# Mutating a minibinder against a Burkholderia DUF2345 domain

The binder covered a surface formed mainly by two β-strands of a DUF2345 domain-containing protein from Burkholderia, together with the neighboring loops. This surface offered backbone groups for strand pairing and hydrophobic side chains interspersed with basic ones. All structures and effects on binding described here were computed rather than measured, and may be mistaken.

Target sequence, possibly one domain of the protein: MSQNDDTQIDSAKNIQFTAAEGKITGMANDQVVFTTSGGAYLKLHGSDIELGCPGNFTVKSAGHSWQGPASMSTDMPKFDHAPLGRVPKLVRASDGNPIEGYVGEIHKSSGEIVNGQTDSAGTMAPIDHNQFEQVVVKFFKKDA

Starting minibinder, 71 residues: SEDEIFVVLLHLGADGKIDPPLFVQASGKPDTFVEVKVEDDGKVVKVKVSEIDENGKVIKDLIQVEFIQVN

Computed backbone of the complex, before any changes:
Amino acid sequence: MSQNDDTQIDSAKNIQFTAAEGKITGMANDQVVFTTSGGAYLKLHGSDIELGCPGNFTVKSAGHSWQGPASMSTDMPKFDHAPLGRVPKLVRASDGNPIEGYVGEIHKSSGEIVNGQTDSAGTMAPIDHNQFEQVVVKFFKKDA
Amino acid sequence: SEDEIFVVLLHLGADGKIDPPLFVQASGKPDTFVEVKVEDDGKVVKVKVSEIDENGKVIKDLIQVEFIQVN
């Protein structure tokens, strides 16, 4: 189980999930996708279901039933995400006094840039994230 | 007036903690040597940047950046 990052399961041969007395439940906030190298797929995406294949689509059953819209509620696991951050504070090293009015830029590895300015306590908005990454924090004086 | 540019490279863990190593780069003046000292008490990471001479002696303290854990 991973609470704050991705989990990847790979096998050179087979992956098998078995619930002999219960169920196997898959749930995701955005989408669930199964596909093969031949291009067939089953995709749950938001409120939609899509089935597609370049080959044959064959249904074998005792009967069919097509009904109106329906929905199943899911109990998504809650993961701790707040506060996953730190407040930057800029002080003068010689006396520890806060430095107000410096422009701060937070460059995340995602390419996102968060801008801010140090206040009277020398602080900016918290730096937060939801996965391992390096960030670059730049400070420079505004009036130059 | 002249800009003072201080660049702090953070390595944030998935849980919001700062994992070692912490990298700091000060820029602005060519041929300037800097010393970076890091203190981490678990809640606050303090990064002190000082200008040093070519022998490693501190000429003056420049800035301290503090990364204060919120929660």

In the starting model, the binder's first strand used F6, V8, L10 and L12 to form backbone hydrogen bonds with target F139, V137, V135 and E133. Its fifth strand paired L62, Q64, E66 and I68 with target A93, V91, K89 and V87. Each mutant was made from, and compared with, the best design up to that point, called the template.

## G13->F

G13->F was predicted to strengthen binding. In the loop after the first strand, G13 had contributed only a backbone hydrogen bond to target H129. Phenylalanine kept that bond and laid its ring against target F132. Binder H11 also gained contact with F132, and binder D3 with target K141 and K142. Covering an aromatic residue that glycine could not reach was the likely benefit. This mutant became the template.

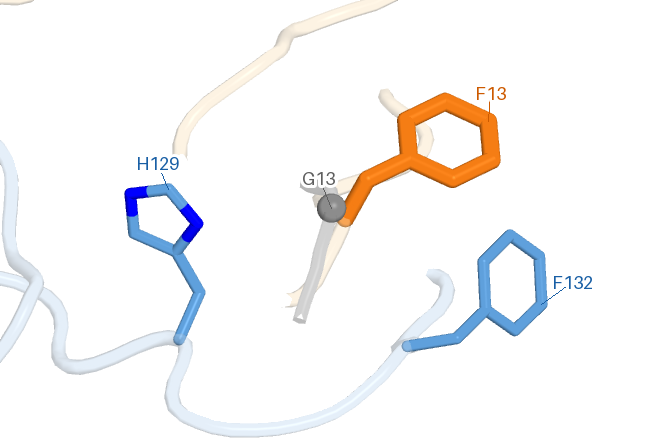
G13->F beside target H129 and F132, with the old residue in gray, the new side chain in orange and target residues in blue. Each close-up shows one of several predicted models, with close polar atoms joined by dashes; the text follows the consensus of the predictions, so the two can differ.

## V8->T + F13->N + A14->P

With V8->T + F13->N + A14->P, the modelled interface deteriorated sharply, and the binder could not be placed reliably. In the template, V8 paired with target V137, F13 engaged H129 and F132, and A14 touched Q131. Threonine made the strand more polar, asparagine removed the aromatic ring, and proline restricted the loop backbone. Any of these could have been responsible, and none was kept.

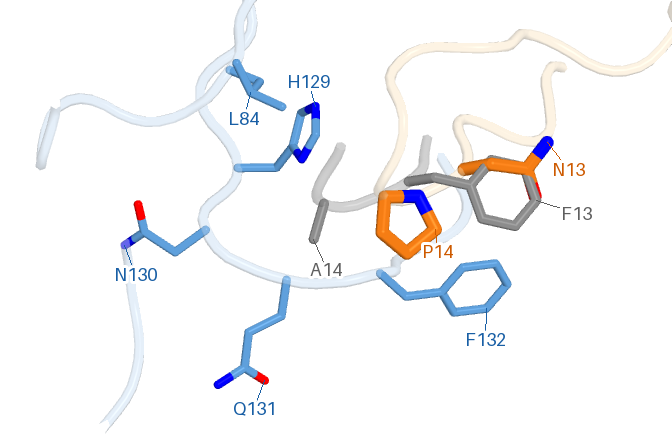
A14->P and F13->N with target L84, H129, N130, Q131 and F132.

## I5->S + F6->Y + I63->V

The mutant I5->S + F6->Y + I63->V was superior by the score. At the start of the first strand, I5 had only grazed target F139 and F140, whereas serine rested against F140. Y6 preserved the backbone pairing with F139. In the fifth strand, the shorter V63 still met target L90 but no longer reached I99. Contacts from binder D3 to K142 and from binder Q64 to A93 also disappeared. A closer fit at F140 may have helped, but no mutation could be credited individually. All three were carried forward.

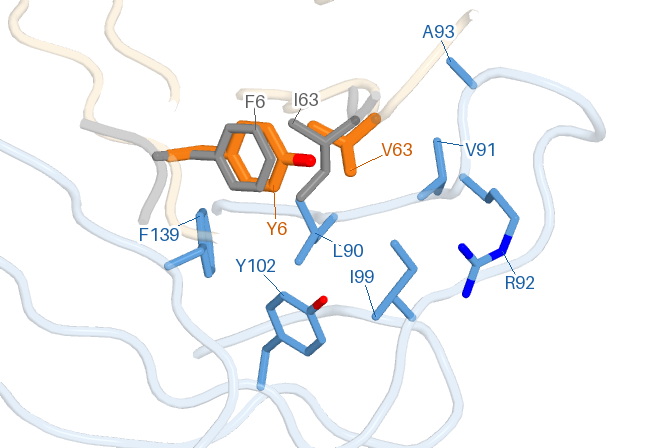
I63->V and F6->Y with target L90, V91, R92, A93, I99, Y102 and F139.

## F13->T + V63->M + I68->W

F13->T + V63->M + I68->W was predicted to be strongly deleterious and gave no trustworthy complex. Threonine removed the ring that had covered target F132. Methionine put a longer chain where V63 met L90, and tryptophan added bulk where I68 paired with V87 and leaned on K89. The latter two also replaced β-branched residues, which generally favor strands. These possible causes could not be separated, and the template was retained.

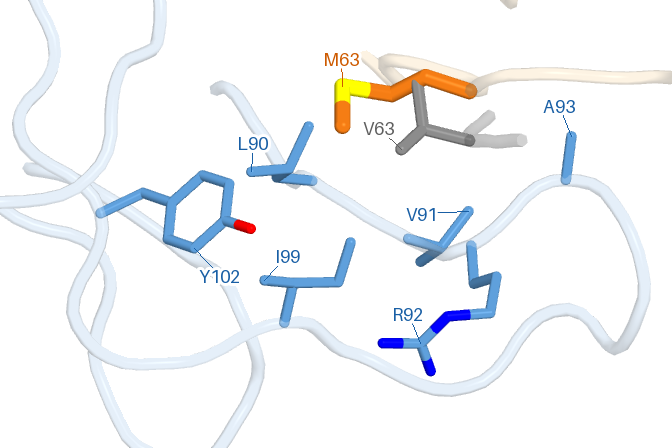
V63->M with target L90, V91, R92, A93, I99 and Y102.

## L9->A + L12->W + V70->S

The modelled interaction became much weaker with L9->A + L12->W + V70->S. In the first strand, L9 had lain against target Q134 and V136, while alanine only brushed V135 and V136. W12 kept the leucine's contacts with I127, H129, V135 and E133, reached R86, and formed a hydrogen bond to H129. In the terminal loop, S70 added a hydrogen bond to the G85 backbone but gave up the valine's packing against G85, V87 and P126.

Elsewhere, binder H11, F13 and G42 lost their hydrogen bonds to target Q134, H129 and R86, respectively. The new polar contacts apparently did not offset these losses and the reduced hydrophobic packing. The mutant was discarded.

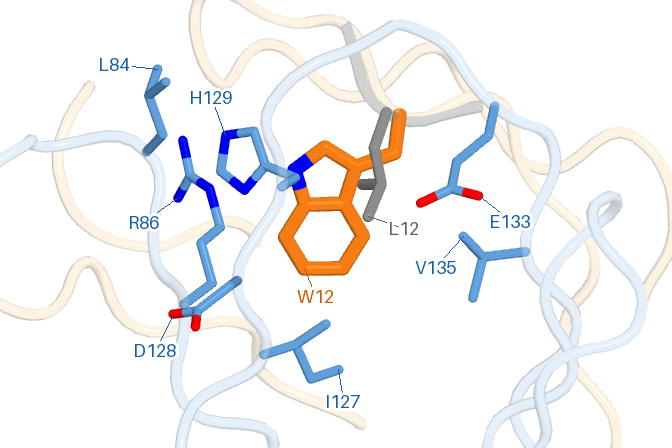
L12->W in the triple mutant, with target L84, R86, I127, D128, H129, E133 and V135.

## V45->L

V45->L was predicted to be beneficial. This fourth-strand position made only marginal contact with target R86 before and after the mutation, and binder E66 lost its packing against target K89. The contacts therefore did not explain the gain. Leucine may have filled space within the binder and steadied the strands facing the target. L45 was incorporated into the template.

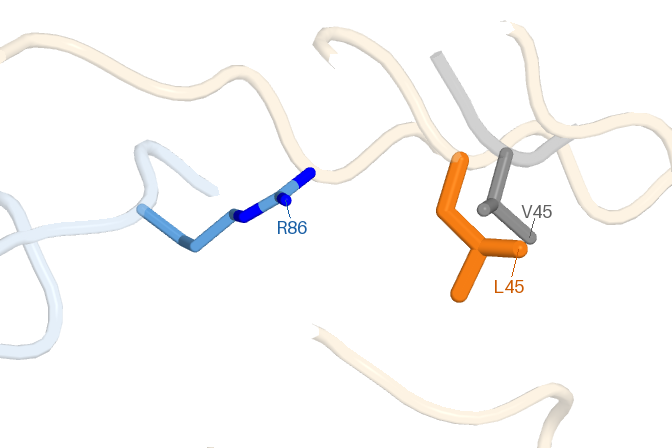
V45->L and target R86.

## L12->W

On its own, L12->W was predicted to weaken binding. Leucine had fitted against target I127, H129 and V135 at the end of the first strand. Tryptophan maintained the backbone pairing with E133 and touched R86 and H129, but lost I127 and V135, while binder E66 regained contact with K89. The large indole seemed less suited than leucine to this hydrophobic site, and it may also have contributed to the decline of the earlier triple mutant. L12 was kept.

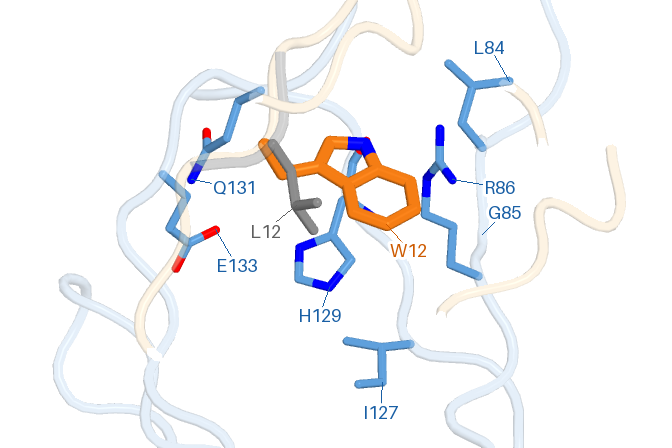
L12->W with target L84, G85, R86, I127, H129, Q131 and E133.

## E66->R

E66->R was inferior by the score. Both residues paired through the backbone with target K89, but arginine brought a positive charge close to that lysine while reaching V91. Binder Q69 gained a hydrogen bond to target R86, and binder F67 lost its packing there. Giving up an acidic residue beside K89 was a plausible cost, perhaps compounded by repulsion. The template was unchanged.

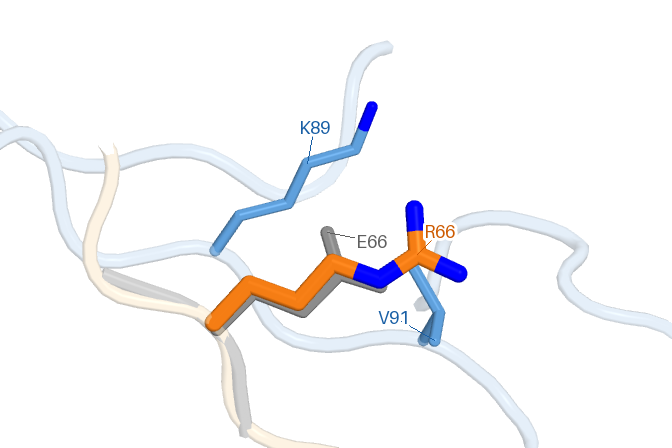
E66->R with target K89 and V91.

## F67->H

The modelled interface deteriorated severely with F67->H, leaving the binder's position uncertain. From the fifth strand, F67 had made a backbone hydrogen bond to target R86 and contacted R86, P88 and V137, thereby spanning both target strands. Histidine is smaller and more polar, and probably could not replace the phenyl ring against proline and valine. F67 was retained.

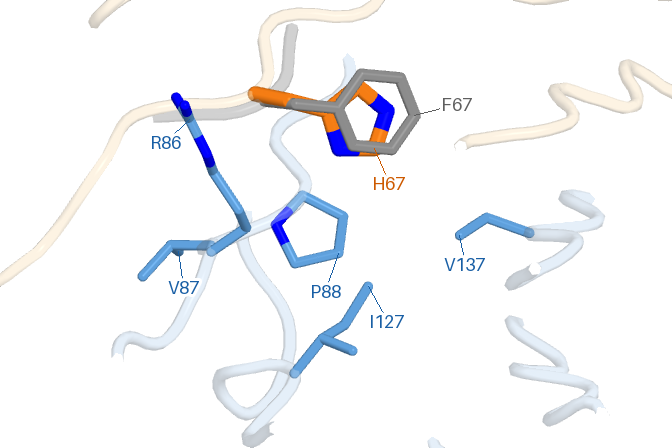
F67->H with target R86, V87, P88, I127 and V137.

## K43->E

K43->E was predicted to be deleterious. This binder loop residue formed a backbone hydrogen bond to target R86 as either lysine or glutamate. An acid near arginine might have seemed favorable, but no salt bridge appeared. The unchanged contacts offered no explanation for the decline, and the mutation was dropped.

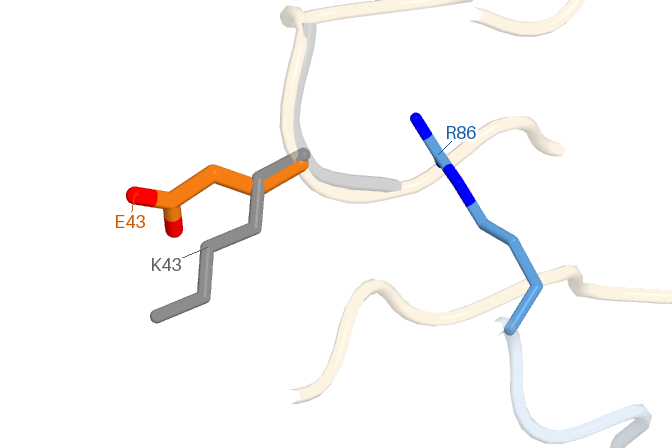
K43->E and target R86, with the old binder superimposed on the new pose.

## H11->Y

For H11->Y, the modelled interaction was far weaker. In the first strand, histidine had nestled against target F132 and Q134 and formed a hydrogen bond to Q134. Tyrosine lost that bond and only skimmed F132 and E133. The position appeared to depend on the compact imidazole and the placement of its polar atoms, which a longer phenol could not reproduce. Histidine stayed in the template.

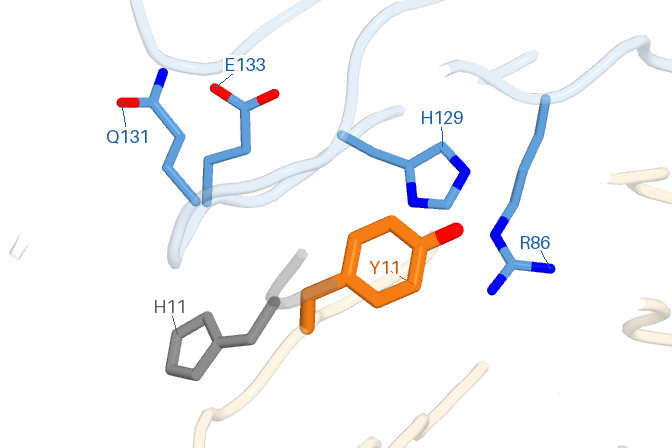
H11->Y with target R86, H129, Q131 and E133, with the old binder superimposed on the new pose.

## Y6->K

Y6->K was predicted to weaken binding greatly, and no dependable binding mode emerged. Y6 had paired with target F139 through its backbone, which lysine could in principle also do. Because both phenylalanine and tyrosine had supported a complex, an aromatic side chain may have helped hold this end of the first strand in place in a way that a flexible, charged one could not. The mutant was set aside.

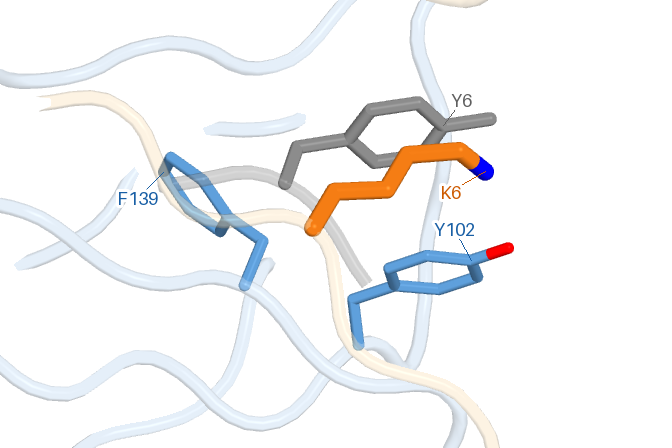
Y6->K with target Y102 and F139.

## E66->Y

The E66->Y mutant was inferior to the template by the score. Tyrosine preserved the backbone pairing with target K89 and added side-chain contact with K89 and V91. Since this neutral residue and arginine both fared worse than glutamate, repulsion alone could not account for the preference. A negative charge near K89 may have been worth more than extra packing, although the template showed no salt bridge there. E66 was kept.

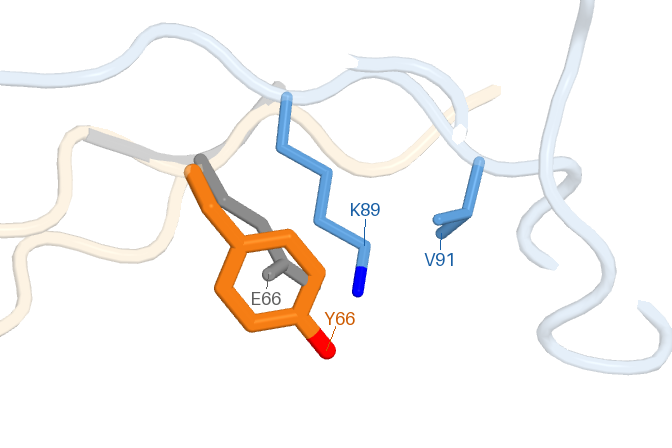
E66->Y with target K89 and V91.

## L12->R + V44->Y + D61->G

L12->R + V44->Y + D61->G was predicted to be highly deleterious, with no credible placement of the binder. Arginine introduced a charge where L12 had met target I127, H129 and V135. Tyrosine enlarged a fourth-strand residue that had scarcely reached R86. Glycine removed the side chain with which D61 touched A93 and S94, and may have loosened the fifth strand. The result was consistent with a preference for leucine at position 12 but did not isolate it. None of the mutations was adopted.

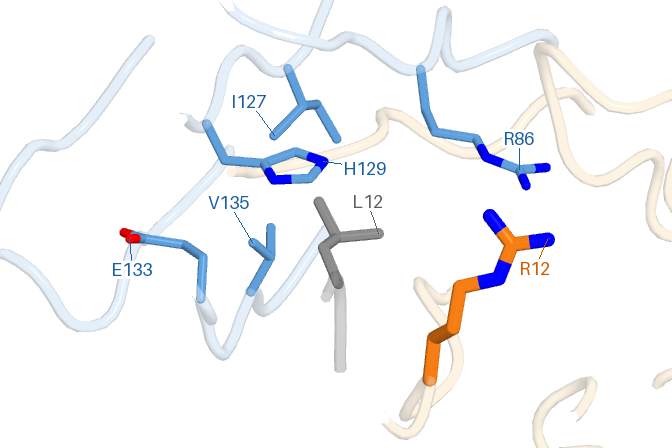
L12->R with target R86, I127, H129, E133 and V135, with the mutant superimposed on the template's pose.

## N71->V

N71->V was predicted to be neutral. The binder's terminal asparagine had formed a hydrogen bond to the backbone of target P83 and rested against L84. Valine made only glancing contact with A82, P83 and L84, and binder F67 lost its packing against R86. The terminal contacts thus appeared to contribute little. With no clear gain, the template was retained.

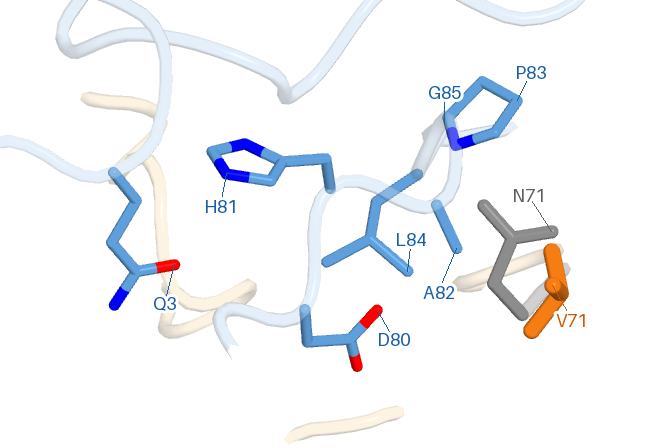
N71->V with target Q3, D80, H81, A82, P83, L84 and G85.

## K17->L

With K17->L, the modelled interaction became weaker. In the loop following the first strand, lysine had been at the fringe of target R86. Leucine remained similarly peripheral to R86 and H129, while binder Q69 gained a hydrogen bond to R86. These contacts did not account for the decline, though a hydrophobic residue may have been poorly suited to a loop position with so little to pack against. K17 was kept.

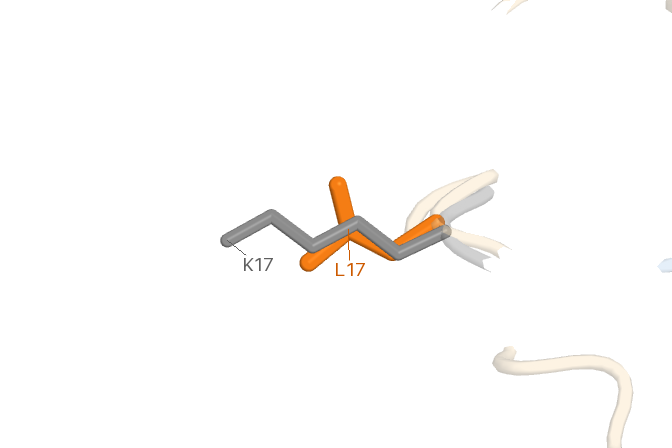
K17->L, with no target residue close enough to be drawn.

## The final design and the target's preferences

The best design carried I5->S + F6->Y + G13->F + V45->L + I63->V. It was far superior to the starting binder by the score, and its interface was predicted with confidence.

Final sequence: SEDESYVVLLHLFADGKIDPPLFVQASGKPDTFVEVKVEDDGKVLKVKVSEIDENGKVIKDLVQVEFIQVN

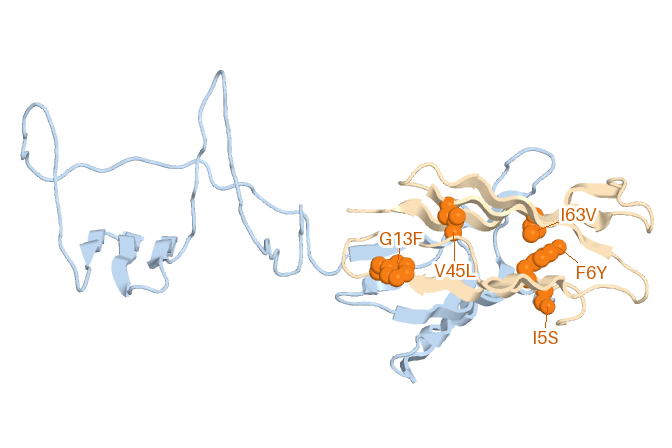
The final complex, with the target in pale blue, the binder in pale orange and side chains that differ from the start as orange spheres.

The predictions favored a binder that paired with both target strands, along E133 to F139 and G85 to A93, with backbone hydrogen bonds from its loops to R86 and H129. The clearest side-chain preferences were F67 against target P88 and V137, L12 against I127 and V135, F13 against F132, and H11 bonded to Q134. An aromatic residue was favored at binder position 6, glutamate at 66 beside target K89, and leucine at 45 for reasons the contacts left open. S5 and V63 were supported only in combination with Y6, and position 71 tolerated either asparagine or valine.

The models argued against larger rings at binder positions 11 and 12, histidine at 67, lysine at 6, and replacing E66, K43 or K17 with the residues tried. Combinations that removed F13, or trimmed L9 and V70, were also disfavored, although their individual effects were unresolved. Added bulk or an extra hydrogen bond was not enough in itself, and the predictions favored side chains whose size and polarity matched the patch of target they faced.